# Mutating a minibinder against MraZ

The target is the transcriptional regulator MraZ, from the Bacteroidota/Chlorobiota group.

Target sequence: MPFRRATRGACTVMAFKGQAEYSVDSKGRVAIPAKMRKSLSPAANETFTITRGFEDCIFLYPMDEWADIEEEIDELSMYDREVRNFVRLIMRWASEVSLDGQGRISIPNPLIDFAGLDDSALILGAFDHIEIWDPAQFDGYLNEQPDDYETLAESVMR

Starting binder: MAEEEIERLRRLYEELRREIREARARGEDFEEVRRRVYRRLMGFTRGPRLFPFLFELALEGVPPENLFAALERLVGFVYRFLVRRIRRRAQ

Co-folded model of the target and the binder:
């Protein structure tokens, strides 16, 4: 499954796992758990692409993982309107953030607003990326949207 | 070989087109149809890593009356994109 292995170089990307809840400071900075930082490959250069999630959350992809997605975007024909809309939306939301000396990233204000973040954030490992949620919204999502994990995992893990 | 895979993909594509049109006629909830279509495509093959993003984002902002038509066009794009990838791998 493409999400389980890096396709660059000889390194296998370790999965992001676990969770932590941390404060978001007045500049929109949040810590990334040490175990997740340790799982970054050197190819990421401590840098992520940060973008919107599929729900009201934030996705944080190591730069080398996101590069694989960008290569696929480069293959797209821009003839179709829907494809152009997709590319504009993904490029509008995506930006780069790097870990600072305290292991924090700065979340751009549009993404703070999109995810409904206030003064705390739930940081979740999701294998090839990290998700950042408002804790109350995540709890609400789980109670309102029971996904069939086995069916979803089967389709992704083929 | 590649032509067998393309033929299976073509049949899936025709099935999805029919399903989208029938679901529209039945007045089904669009998000349920979109997720079902996506699941069937992902069940066929390991899709590119961009496909989850494509299916979640490509139709954002489309007026409700146009959503089913836009989904059908998106499925058509995915079909053509996958046929091209299959043919490139075979060369």

All structures and binding outcomes here were computed, and none was measured.

## M to A at position 42, R to N at position 46

Neither binder residue, M42 in helix 2 or R46 in the following loop, had a steady target contact. With both mutated, predicted binding deteriorated sharply, and no reliable pose emerged. Lost contacts cannot explain this; one or both residues may have supported the binder's own shape.

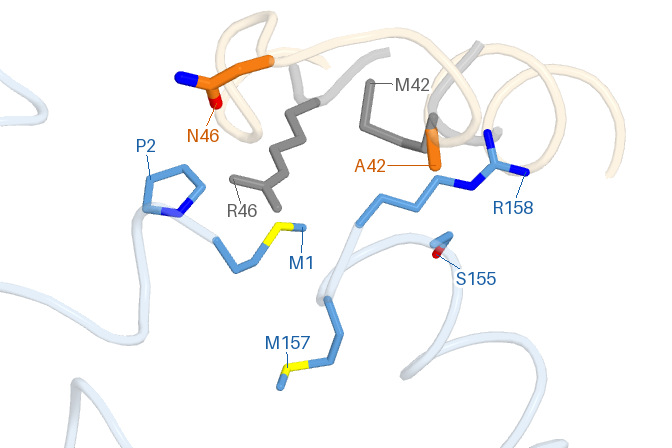
A42 and N46 overlaid on the parent's pose near target M1, P2 and M157, with old side chains gray, new ones orange and target residues blue. Throughout, dashed lines are the polar contacts of just the one model drawn; the text counts only contacts that most of the models share.

## R to E at position 88

The binder's R88, in helix 4, only grazed target E75. According to the prediction, reversing its charge left the binder about as good at holding MraZ. E88 made no lasting contact, suggesting a peripheral position, and the parent sequence stayed.

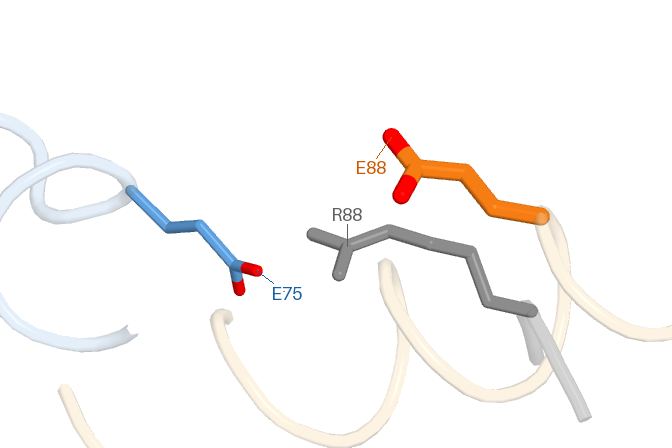
R to E at position 88, with target E75.

## R to I at position 49, F to M at position 53

Binder R49 formed salt bridges with target E65, D68 and D128, while binder F53 nestled among F54, F59, Y61, W66, I69, F86 and I90. Set against the parent sequence, this candidate's predicted binding was far inferior, with no trustworthy pose. Losing the charge, the aromatic ring or both could have been responsible.

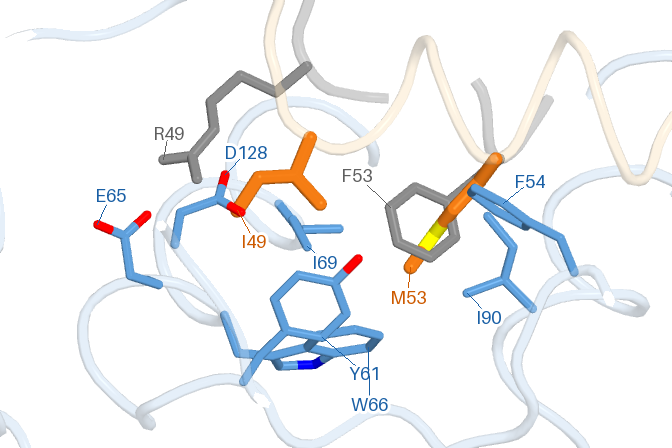
I49 and M53, with target F54, Y61, E65, W66 and D128.

## F to M at position 77

The binder's F77, in helix 4, rested against target L76, D80 and V83. The prediction suggested that methionine would render the binder more potent, and this candidate became the parent sequence.

M77 kept only V83, while binder L50 gained target F86 and binder P48 lost E72. The contacts offer no clear explanation, though a flexible side chain may have let the helices settle better.

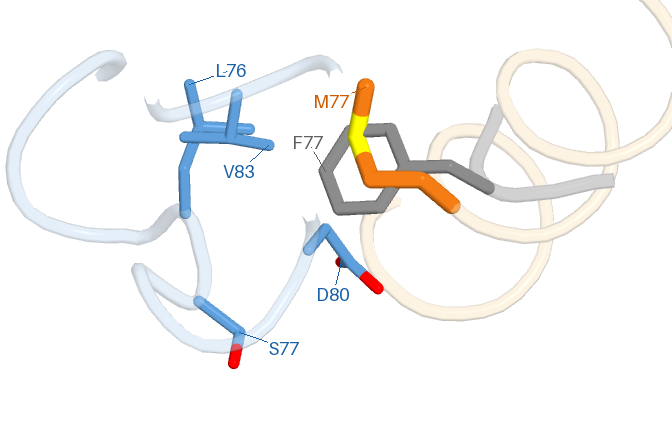
F to M at position 77, with target L76, D80 and V83.

## F to W at positions 53 and 81

Binder F53 occupied the target's aromatic-rich patch, and binder F81 lay against E75 and L76. Predicted binding improved with the two tryptophans, and both were carried forward.

W53 kept the old contacts and reached target T51. W81 added E72 and a hydrogen bond to E75, which also formed a salt bridge with binder R85. Larger rings probably covered more surface, and tryptophan's ring NH can donate a hydrogen bond, but neither mutation was tested alone.

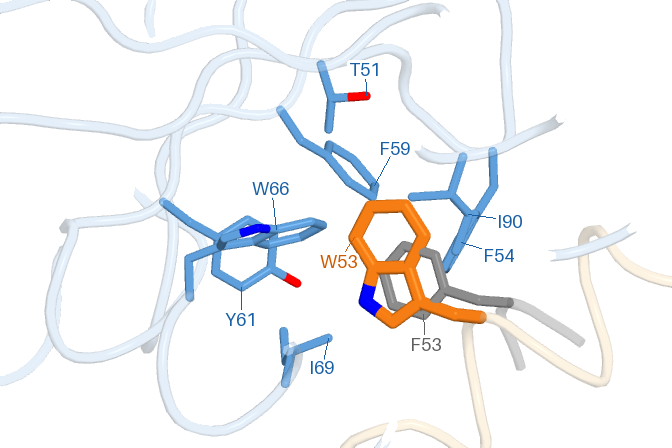
F to W at position 53, with target T51, F54, Y61 and W66.

## G to E at position 43, A to L at position 58

Binder G43 had no stable target contact, and A58, in helix 3, touched target F86. According to the prediction, the pair made the binder better at holding MraZ, so both entered the parent sequence.

L58 stayed against F86, and binder L57 traded target F54 for F86 and L89. E43 remained out of contact. Leucine may have filled the hydrophobic surface better, or replacing glycine may have steadied helix 2.

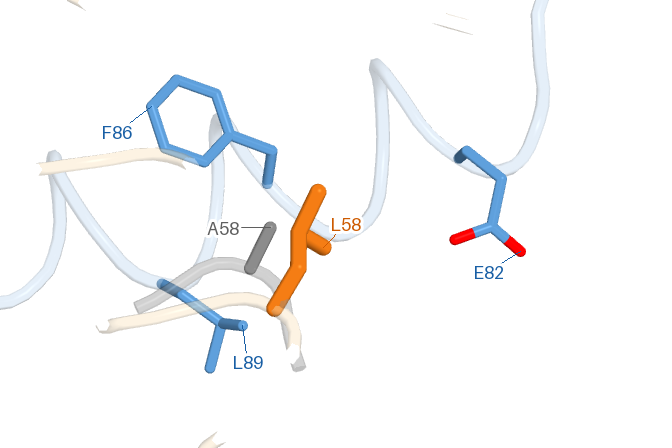
A to L at position 58, with target E82, F86 and L89.

## L to Y at position 58, R to M at position 84

Binder L58 leaned on target F86, while binder R84 touched S77 and hydrogen-bonded to the backbone of E75. Compared with the parent sequence, this candidate bound less well in the prediction and was dropped.

Y58 still met F86, but binder L57 lost F86 and L89. M84 lay against target E75 and Y79 without the hydrogen bond. That missing bond or crowding by tyrosine could explain the decline.

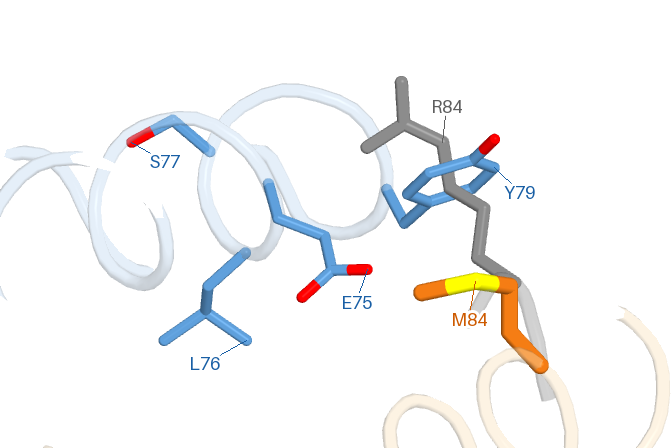
R to M at position 84, with target E75, S77 and Y79.

## R to E at position 73, R to Q at position 80

Binder R73 and R80 formed salt bridges with target E82 and D80, respectively. The mutations were predicted to leave the binder far less potent, without a credible pose. Removing positive charges and adding a negative one probably suited this acidic stretch poorly.

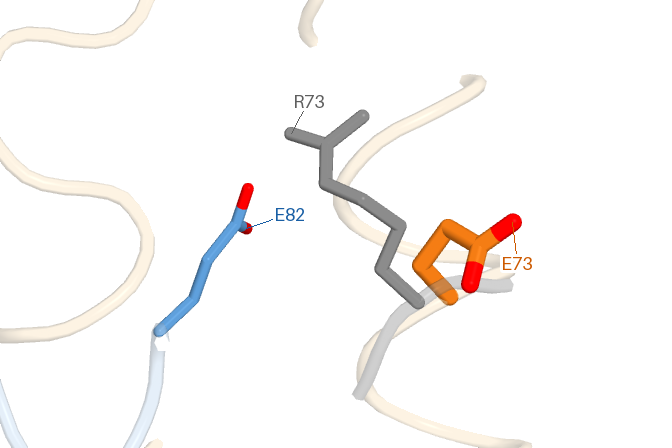
R to E at position 73, with target E82.

## R to L at position 49, E to L at position 60

Binder R49 paired with target E65, D68 and D128, and binder E60 with target R52. Predicted binding deteriorated greatly with the leucines, and no dependable pose was found. Leucine cannot form salt bridges, a likely cause, although the two positions' shares are unknown.

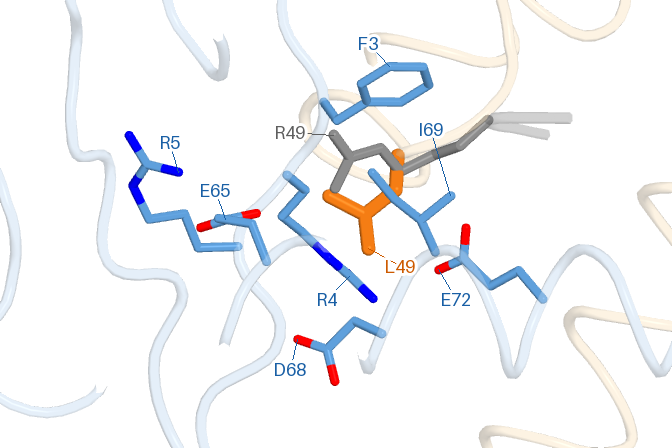
R to L at position 49, with target E65, D68 and E72.

## R to K at position 49, L to M at position 54

Binder R49 still faced the same acidic cluster, and binder L54 touched target F86. According to the prediction, this candidate held MraZ better, and it became the parent sequence.

K49 lost D128 but kept its salt bridges to E65 and D68 and its backbone hydrogen bond to E72. M54 reached target L76 as well as F86. Lysine apparently supplied enough charge, and methionine's reach may have helped.

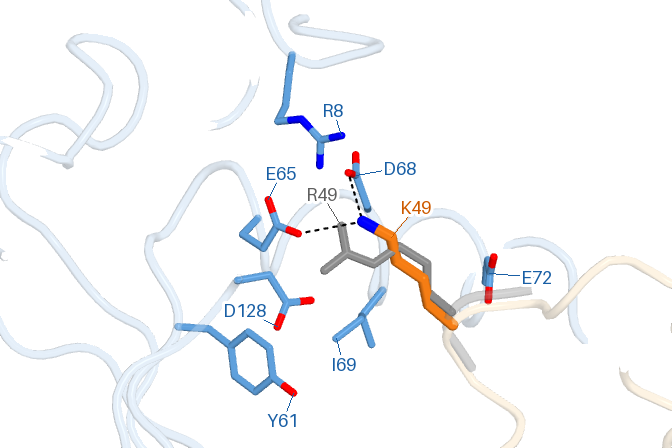
R to K at position 49, with target E65, D68, E72 and D128.

## P to K at position 52, R to D at position 73

Binder P52 sat against target F54, and binder R73 paired with E82. Against the parent sequence, the candidate's computed binding was inferior, so it was set aside.

K52 still touched F54, but D73 put a negative charge beside E82, which picked up a salt bridge with binder R80. Repulsion plausibly hurt, though losing proline may also have mattered.

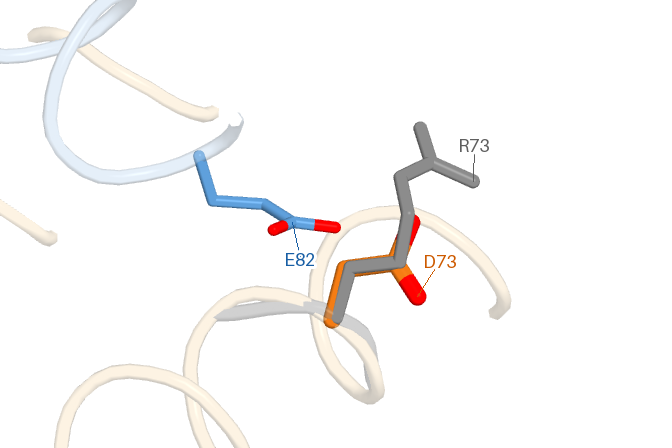
R to D at position 73, with target E82.

## L to Q at position 50

The binder's L50 packed against target E72, I73, L76 and F86, its backbone hydrogen-bonding to E72. Glutamine was predicted to render the binder far less potent, and no convincing pose remained. This lone mutation suggested that the largely greasy site tolerates a polar side chain badly.

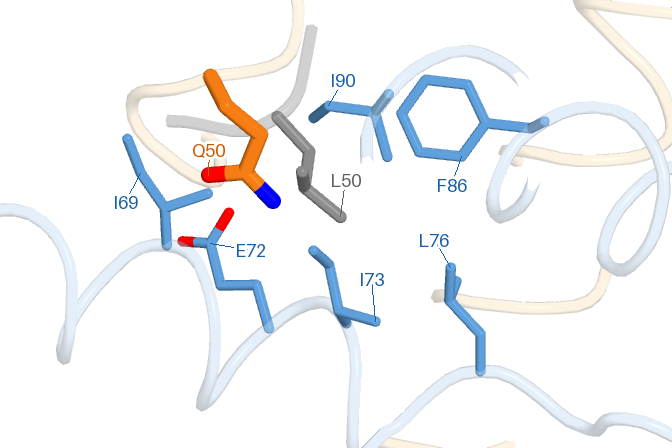
L to Q at position 50, overlaid on the parent's pose, with target I73, L76 and F86.

## R to H at position 85, R to Q at position 89

Binder R85 formed salt bridges with target E72 and E75, while R89 just brushed E75. Predicted binding remained comparable, and the parent sequence was kept.

H85 hydrogen-bonded to E75 and the backbone of target P2, and touched F3; Q89 grazed P2. New contacts with the target's N-terminus may have offset the lost salt bridges.

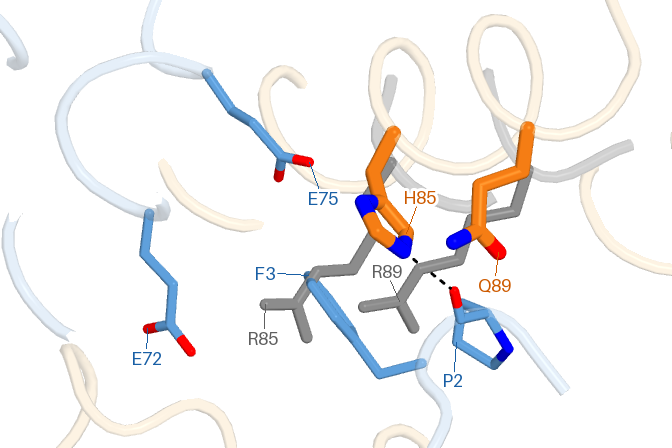
H85 and Q89, with target P2, F3, E72 and E75.

## M to L at position 77, W to F at position 81

Binder M77 touched target E82 and V83, and W81 lay against E72, E75 and L76, hydrogen-bonding to E75. According to the prediction, the mutations made the binder worse at holding MraZ, and they were discarded.

L77 kept only V83, and F81 preserved the packing without the hydrogen bond. Either loss could have contributed.

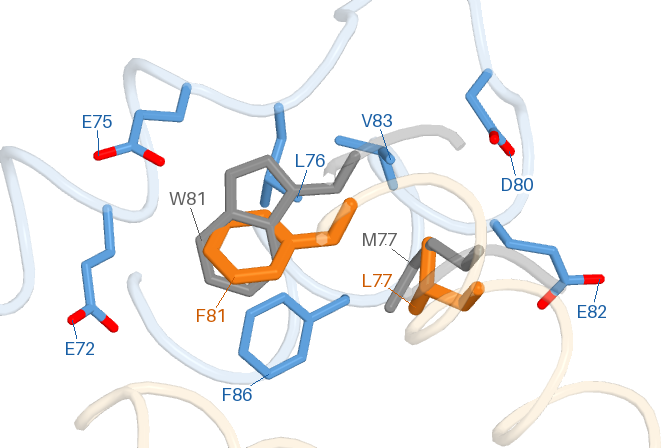
L77 and F81, with target E75, L76, E82 and V83.

## K to H at position 49, R to K at position 73

Binder K49 paired with target E65 and D68, and binder R73 with E82. Measured against the parent sequence only in prediction, this candidate's binding was inferior, and it was not kept.

H49 touched D68, I69 and E72 without salt bridges, and K73 scarcely reached E82. Histidine is mostly neutral and lysine is shorter than arginine, so charge pairing probably suffered at both sites.

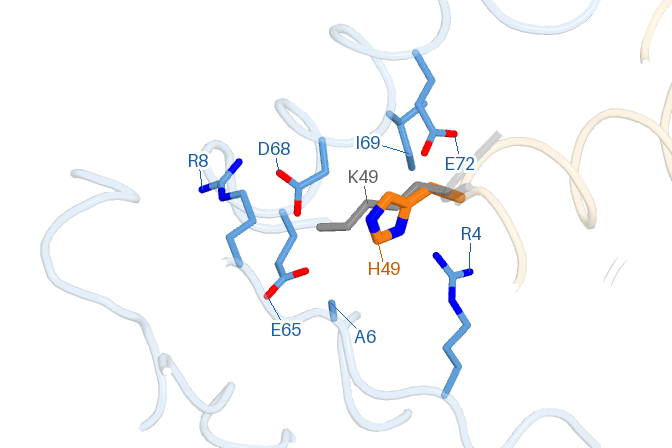
K to H at position 49, with target E65, D68, I69 and E72.

## L to H at position 50, R to Y at position 84

Binder L50 sat among target I73, L76 and F86, and binder R84 hydrogen-bonded to the backbone of E75. The pair was predicted to make the binder much less potent, with no reliable pose. As with glutamine, polarity at position 50 was a likely cause, though Y84 may have added to it.

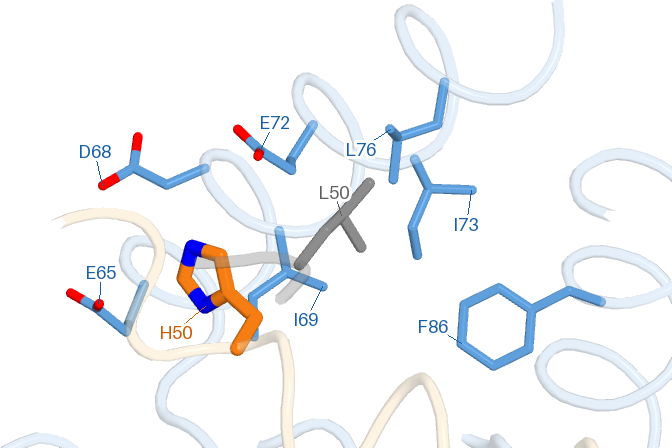
L to H at position 50, with target E72, I73, L76 and F86.

## What the predictions favor

The best design carried E43, K49, W53, M54, L58, M77 and W81. Its modelled interface was confident, and its predicted binding far better than the starting binder's.

Final binder: MAEEEIERLRRLYEELRREIREARARGEDFEEVRRRVYRRLMEFTRGPKLFPWMFELLLEGVPPENLFAALERLVGMVYRWLVRRIRRRAQ

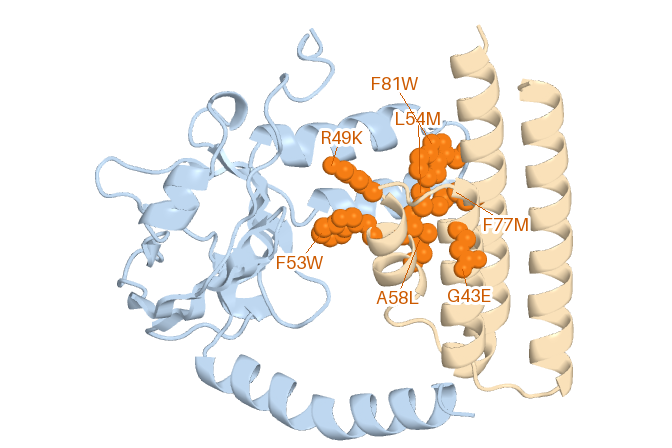
The final complex, with the target pale blue, the binder pale orange and mutated side chains as orange spheres.

The predictions favor a hydrophobic center on the binder: leucine at 50, a large aromatic at 53 facing target F54, Y61 and W66, and nonpolar side chains at 54, 57 and 58 along L76, F86 and L89. In helix 4, they favor methionine at 77 and tryptophan at 81, where it can hydrogen-bond to target E75.

Around that center, the modelled target prefers complementary charges: lysine or arginine at binder position 49 for E65 and D68, and arginine at 73 for E82. Binder R80, R84 and E60 also look worth keeping, while 85, 88 and 89 appear more forgiving.

The clearest thing to avoid is a polar residue at 50. On the evidence of paired mutations, the predictions also disfavor an uncharged residue at 49, an acid at 73, and replacing M42 and R46 together, even though neither steadily touched the target.